Engineer: The target is a DUF3347 domain-containing protein from Bacteroidota, with this sequence: MKLFNLLFATTFLVLASCNNNKNKAAVNPDQPKTEVKKEAATDTHEHEEDKGPVTLDNGKKWKANPETLTGINKMIQLTQDGLANKMSAATLKGSLETEFQTIFDKCTMTGEAHNQLHHFLIPLKGLLEKINTNAENTIVLTEMKTYLDTFKNYFD

The starting minibinder is: SEAERILREAEELVAEATPAQREALEKIIANVRRHARDYTPYIFEADFENSYEYWFKQAGLDPDSFDKEAFRRLLRRYRRAKRRE

A model of the two together, with the target as the first chain:
């Protein structure tokens, strides 16, 4: 209900504001794409640094807490068990979701290591969402297994 | 501090929730508190969305049964305040 009202209010404001700003920004179409994202607040500059894939720390792996390493390994095992048809798709998806959340709940990493862990986890969540409890999932689980196997290339 | 005032506002919102909702919301708050200084805006939004979805589902709750956007806004403000400390 309240979300409904927020969406309508946003649409109304865009119409009123765009007429004046279009004339000023028409000369700079190449600049606004990046700076429009950055104009909101002081935190805007952090936005662009967040969106990359996982990387190394100048060629070195990031240090992960033991619970994160354990959680990733449990997800690898669950994914393997799913590919081996050892559990229903519904049980598999639920178990993977639980281990995924446990990584967040138990994470003690800080700083850039924490950010890089999340850069790894965001695509993994996307794969997890593709598991269909009413269908076979061999393609998505194979992709998930391949992705999870890269974790050790970035974290130890 | 500003962050502590915002956290109290979030806790006041949570105190109006049912016991099951409150349990889910407290887990989300705990996670955000652990990582507020390290969250970037993009990662905060992704983690908030995942955690809210997960804990409401685990509790058997309709995610629309609570004012998710008011809660998100308070935790977003909390994150920003903690990063400035």
């Amino acid at each position: 209900m309240k979300l409904f009202n927020l969406l309508f209010a946003t649409t109304f404001l865009v119409l009123a504001s765009c007429n004046n700003n279009k004339n000023k920004a028409a000369v700079n179409p190449d600049q606004p794409k990046t700076e429009v994202k950055k104009e909101a607040a002081t935190d805007t500059h952090e936005h662009e640094e967040d969106k990359g894939p996982v990387t190394l720390d100048n060629g070195k792996k990031w240090k992960a807490n033991p619970e994160t390493l354990t959680g990733i390994n449990k997800m690898i095992q669950l994914t393997q068990d799913g590919l081996a048809n050892k559990m229903s798709a519904a049980t598999l998806k639920g178990s993977l979701e639980t281990e995924f959340q446990t990584i967040f709940d138990k994470c003690t990493m800080t700083g850039e290591a924490h950010n890089q862990l999340h850069h790894f986890l965001i695509p993994l969540k996307g794969l997890l969402e593709k598991i269909n409890t009413n269908a076979e999932n061999t393609i998505v689980l194979t992709e998930m297994k391949t992705y999870l196997d890269t974790f050790k290339n970035y974290f130890d | 501090s500003e962050a502590e005032r915002i956290l109290r506002e979030a806790e006041e919102l949570v105190a109006e929730a049912t016991p099951a909702q409150r349990e889910a919301l407290e887990k989300i708050i705990a996670n955000v508190r652990r990582h507020a200084r390290d969250y970037t805006p993009y990662i905060f939004e992704a983690d908030f969305e995942n955690s809210y979805e997960y804990w409401f589902k685990q509790a058997g709750l309709d995610p629309d049964s609570f004012d998710k956007e008011a809660f998100r806004r308070l935790l977003r403000r909390y994150r920003r305040a903690k990063r400035r400390e």

Analyst: All the structures and binding effects here come from computation rather than measurement.

Engineer: What does D47L do to the binder?

Analyst: Predicted binding is sharply reduced. D47, in helix 3, lies against the target's F104 and H118, whereas the leucine mutant has no reliable pose. Leucine might seem a good neighbor for phenylalanine, so the loss suggests that a polar group beside the histidine matters.

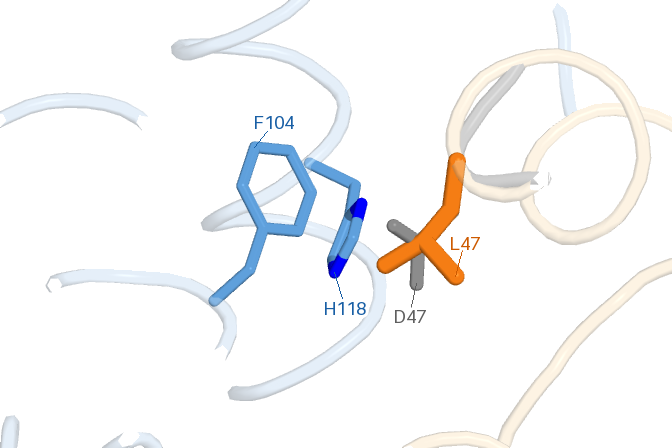
D47L is overlaid on the earlier pose beside target F104 and H118, with the old side chain gray, the new one orange and target residues blue. The close-ups each come from a single predicted structure, whose polar contacts are dashed; only those that persist from model to model count as bonds in the text.

Engineer: And Y54F, further along that helix?

Analyst: Predicted affinity increases, making this mutant the baseline. Phenylalanine rests on the target's E97, T98 and Q101 just as tyrosine does, and the binder's D47 gains a hydrogen bond to target H118. The ring seems to do the work, and dropping the hydroxyl may spare the cost of taking a polar group out of water.

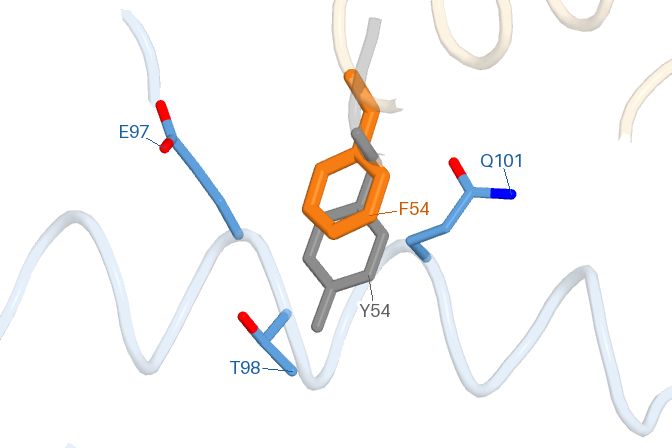
Y54F is shown with target E97, T98 and Q101.

Engineer: How do L13R and I43T fare together?

Analyst: They come out ahead in the prediction, and both join the baseline. Position 13, in helix 1, has no lasting target contact either way. In helix 3, the smaller, more polar threonine keeps isoleucine's contact with target H118. The binder's R34 gains a salt bridge to target D105, while its D47 loses the hydrogen bond to H118 and its R79 loses a salt bridge to target D43. Neither mutation can be credited alone.

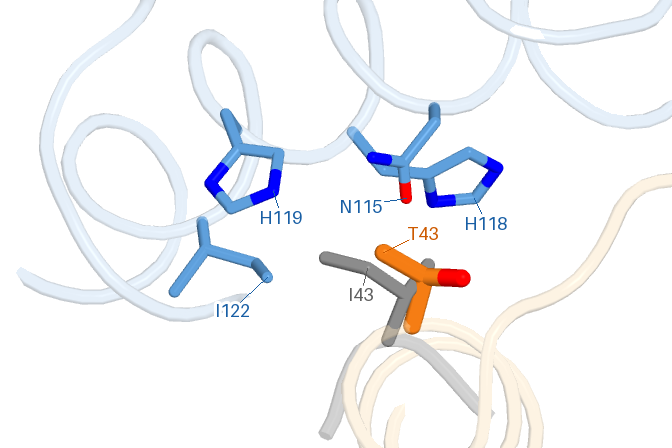
I43T is shown among target N115, H118, H119 and I122.

Engineer: What about Y39E, in the loop between helices 2 and 3?

Analyst: The modelled interaction gets much weaker. Tyrosine leans on target H114, and glutamate keeps that contact and adds a hydrogen bond, but the binder shifts. Its D38 and T40 gain backbone hydrogen bonds to target N115, while R34 leaves target D105 and F54 leaves target E97. The aromatic ring may help seat the whole binder.

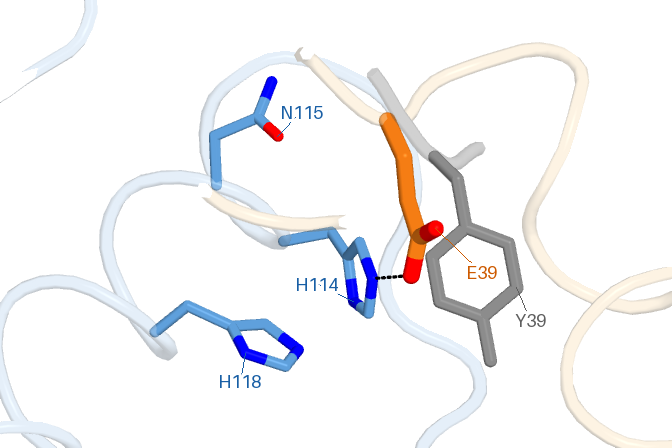
Y39E is shown near target H114, N115 and H118.

Engineer: Back at position 54, what happens with F54L?

Analyst: Predicted affinity drops steeply. The baseline's ring spans target E97, T98 and Q101, but with leucine no convincing complex emerges. Hydrophobicity alone appears insufficient, perhaps because a branched side chain lacks the broad, flat face.

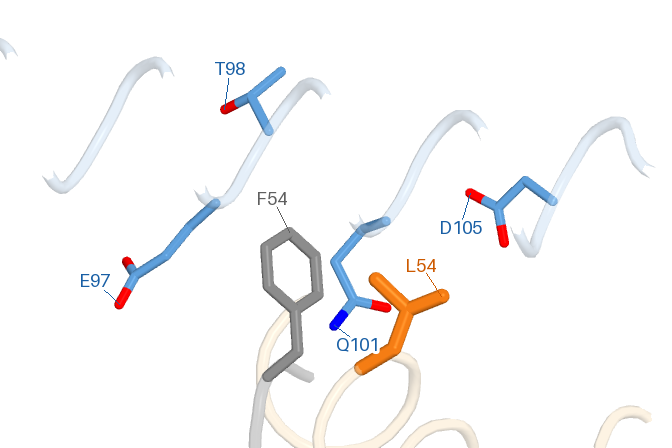
F54L is shown with target E97, T98, Q101 and D105.

Engineer: Histidine has a flat ring. How does F54H do?

Analyst: It falls far behind in the prediction, and its placement on the target is uncertain. Imidazole is smaller and more polar than the rings of phenylalanine and tyrosine, so it probably covers that same patch poorly.

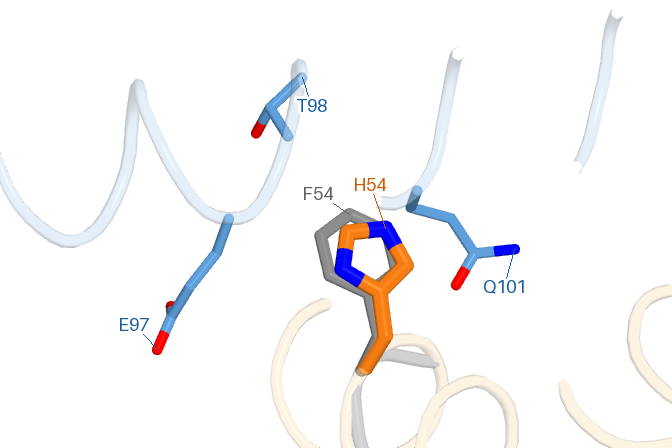
F54H is superimposed on the earlier pose beside target E97, T98 and Q101.

Engineer: What comes of D38E, in helix 2?

Analyst: Predicted binding is reduced. Both acids touch target T110 and H114 and hydrogen-bond to the backbone of G111, so the contacts don't explain the difference. The longer, more flexible glutamate may pay more to hold the same position.

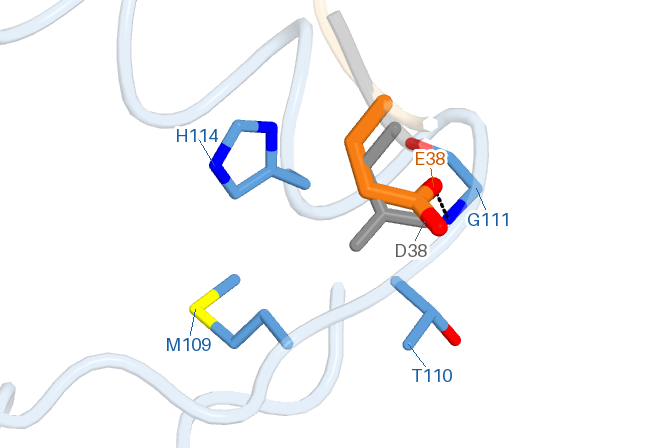
D38E is shown beside target M109, T110, G111 and H114.

Engineer: And N31S combined with T40Y?

Analyst: The modelled interaction weakens greatly, leaving no trustworthy pose. In the baseline, N31 in helix 2 only grazes target Q101, F104 and D105, while the loop residue T40 hydrogen-bonds to target D50 and N115. A bulky tyrosine could disrupt that close polar fit, though the serine may contribute too.

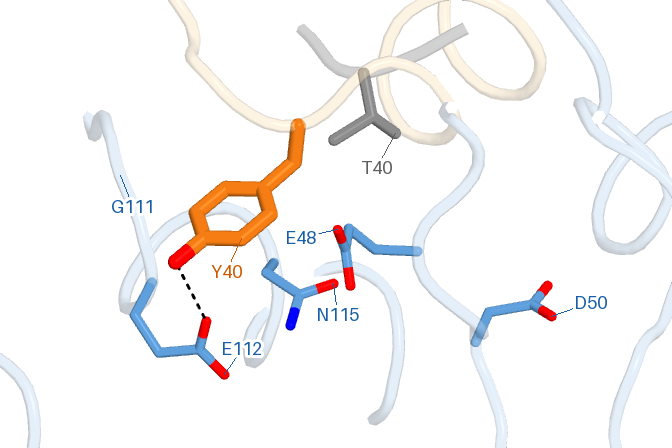
T40Y is shown with target E48, D50, G111, E112 and N115.

Engineer: What is the effect of F54A?

Analyst: Predicted binding is heavily reduced, with no dependable docking arrangement. A methyl group can hardly replace the ring's coverage of target E97, T98 and Q101, which fits the idea that this position needs a large surface.

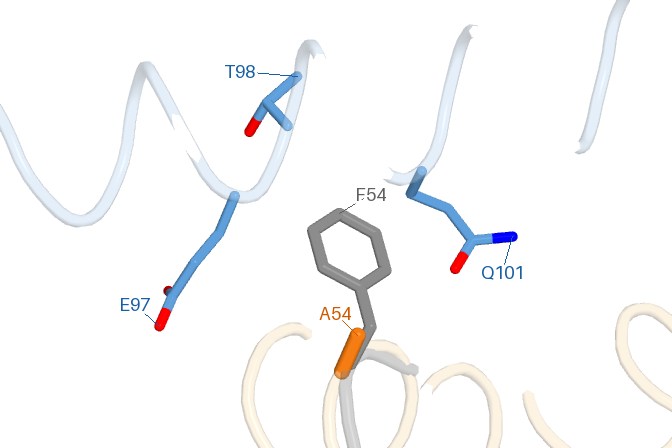
F54A is laid over the earlier pose next to target E97, T98 and Q101.

Engineer: How about E53K with K57A, both in helix 3?

Analyst: That pair comes out well behind in the prediction. E53 forms a salt bridge with target K125 but sits near the like-charged E129, and lysine pairs with E129 instead. Alanine gives up K57's salt bridge to target E97, and the binder's R34 loses its bridge to target D105. The new charge pair apparently can't offset the losses, but the two mutations' shares are unknown.

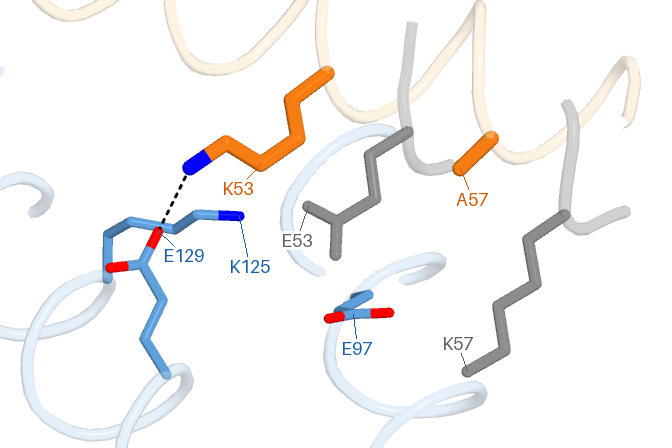
E53K and K57A are shown with target E97, K125 and E129.

Engineer: What does N50Q do in the middle of that helix?

Analyst: The modelled interaction gets stronger, and Q50 enters the baseline. Glutamine keeps the hydrogen bonds to target Q101 and K125, and its packing moves from F100 and K125 to F100 and F104. The extra methylene plausibly reaches more aromatic surface while the amide stays paired.

Helix 2 adjusts too. N31 gains a hydrogen bond to target D105 as R34 loses its salt bridge there. H35 trades its hydrogen bond to target H114 for one to the M109 backbone, and now touches T108.

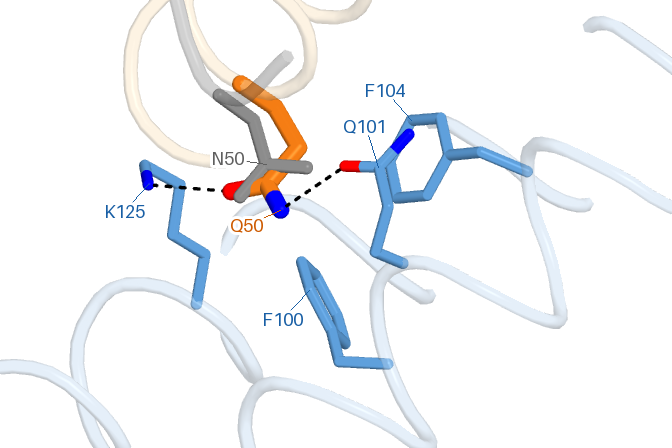
N50Q is shown among target F100, Q101, F104 and K125.

Engineer: On that baseline, what about D38N?

Analyst: Predicted affinity decreases. Asparagine retains the contacts with target T110, H114 and G111, but not the backbone hydrogen bond to N115. The binder's H35 returns to target H114 from T108 and M109, and its N31 lets go of target D105. Taken with D38E, this suggests that both aspartate's charge and its short reach matter.

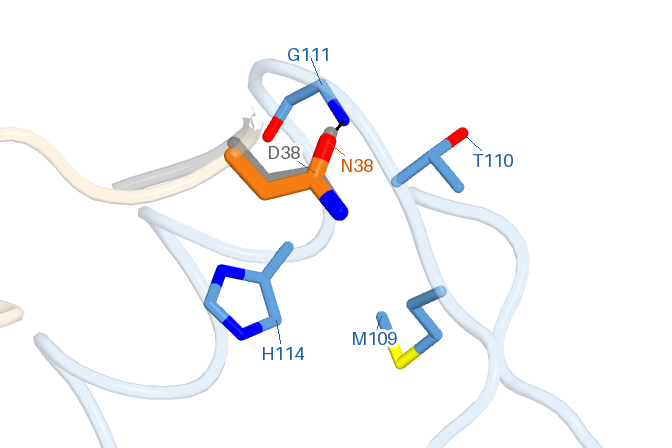
D38N is shown next to target M109, T110, G111 and H114.

Engineer: How does the mutant with D47S and Q50L compare?

Analyst: Its predicted binding is greatly reduced. Serine still touches target F104 and hydrogen-bonds to H118. Leucine sits against target F100, F104 and K125 but cannot make glutamine's hydrogen bonds to Q101 and K125. Helix 2 gains some contacts yet loses hydrogen bonds to target D105 and C107. Losing the amide is a plausible cause, though so is losing aspartate's charge.

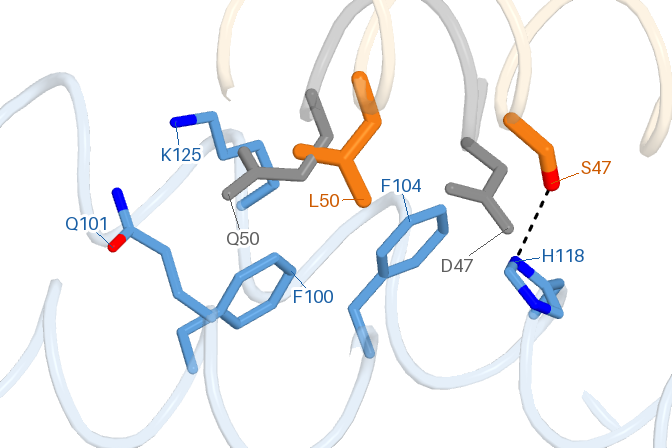
Q50L and D47S are shown with target F100, Q101, F104, H118 and K125.

Engineer: And F54E?

Analyst: Predicted affinity falls a long way, and the binder finds no well-defined position. Glutamate removes the ring from the patch at target E97, T98 and Q101, and would bring a negative charge close to E97, probably compounding the loss.

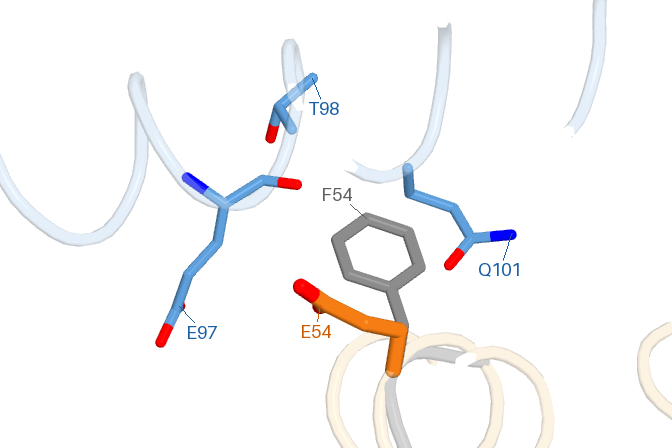
F54E is placed on the earlier pose near target E97, T98 and Q101.

Engineer: What happens with N31V plus Q50F?

Analyst: The modelled interaction gets far weaker. Valine only brushes target F104 and D105, without asparagine's hydrogen bond. Phenylalanine spreads across target E97, F100, Q101, F104, K125 and L128, but glutamine's hydrogen bonds vanish, and the binder's D38, T40 and T43 lose contacts with target N115. Broader packing doesn't seem to repay the lost polar contacts, though neither mutation is isolated.

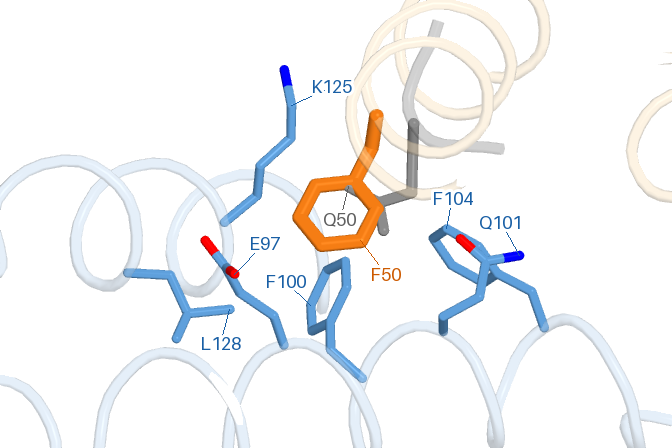
Q50F is shown among target E97, F100, Q101, F104, K125 and L128.

Engineer: What about K57W by itself?

Analyst: It lands far behind in the prediction, without a credible bound pose. Tryptophan cannot form lysine's salt bridge to target E97. Since the mutant containing K57A also suffers, the lost positive charge is a reasonable suspect, and bulk may add to the problem.

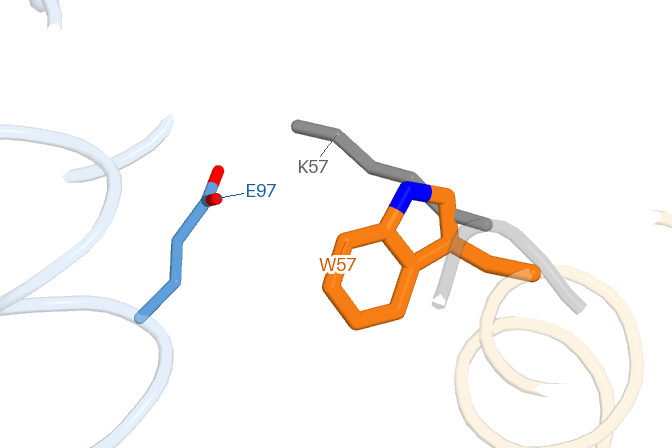
K57W is shown beside target E97.

Engineer: And N31Q together with R34E?

Analyst: Predicted binding is severely reduced, and the pose is unresolved. In the baseline, N31 hydrogen-bonds to target D105 and R34 to that residue's backbone. Glutamate would put a like charge near D105, and glutamine may overreach, so either could be responsible.

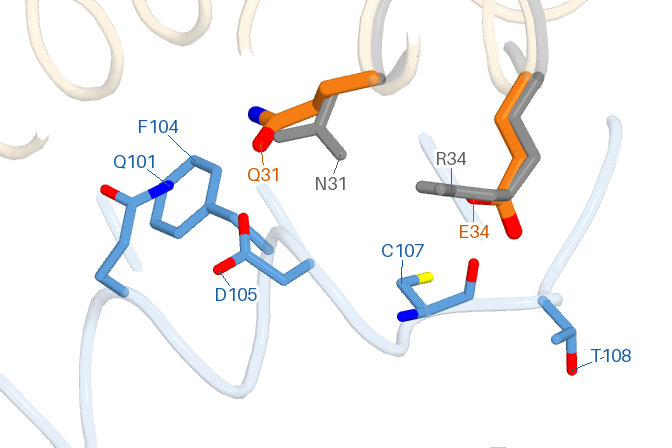
N31Q and R34E are overlaid on the earlier pose with target Q101, F104, D105, C107 and T108.

Engineer: Which design stands best overall?

Analyst: The one carrying L13R, I43T, N50Q and Y54F, which is far ahead of the start in predicted binding and has a confidently modelled interface. Its sequence is: SEAERILREAEERVAEATPAQREALEKIIANVRRHARDYTPYTFEADFEQSYEFWFKQAGLDPDSFDKEAFRRLLRRYRRAKRRE

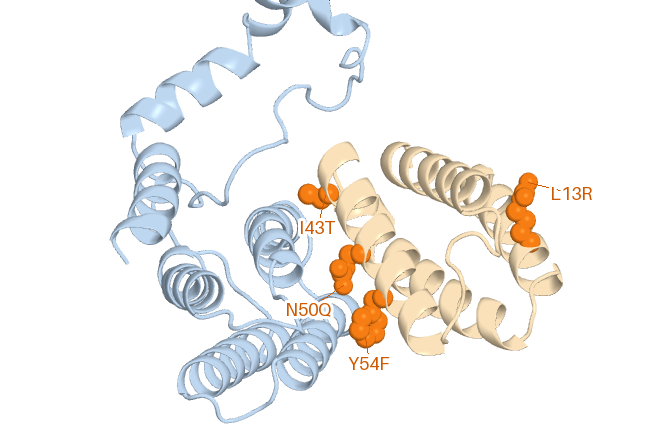
The whole final complex is shown with the target pale blue, the binder pale orange and the side chains that differ from the start as orange spheres.

Engineer: So what does this target want from a binder?

Analyst: In binder helix 3, the predictions favor a six-membered aromatic ring at 54, preferably phenylalanine, over target E97, T98 and Q101. At 50 they favor glutamine, which reaches target F100 and F104 while hydrogen-bonding to Q101 and K125. They also support aspartate at 47 beside target H118 and lysine at 57 opposite target E97.

In helix 2 and the following loop, they favor aspartate at 38 against the target's G111 backbone and tyrosine at 39 on target H114. Evidence is less direct for binder N31 and R34 at target D105, T40 and T43 at target N115, and E53 at target K125, since these change only in pairs. The binder's H35, Y42, R79 and R83 also make contacts, but their alternatives are untested.

The predictions argue against smaller or charged residues at 54, against lengthening or neutralizing D38, and against swapping the polar groups at 47, 50 and 57 for hydrophobic ones, even where that adds contact.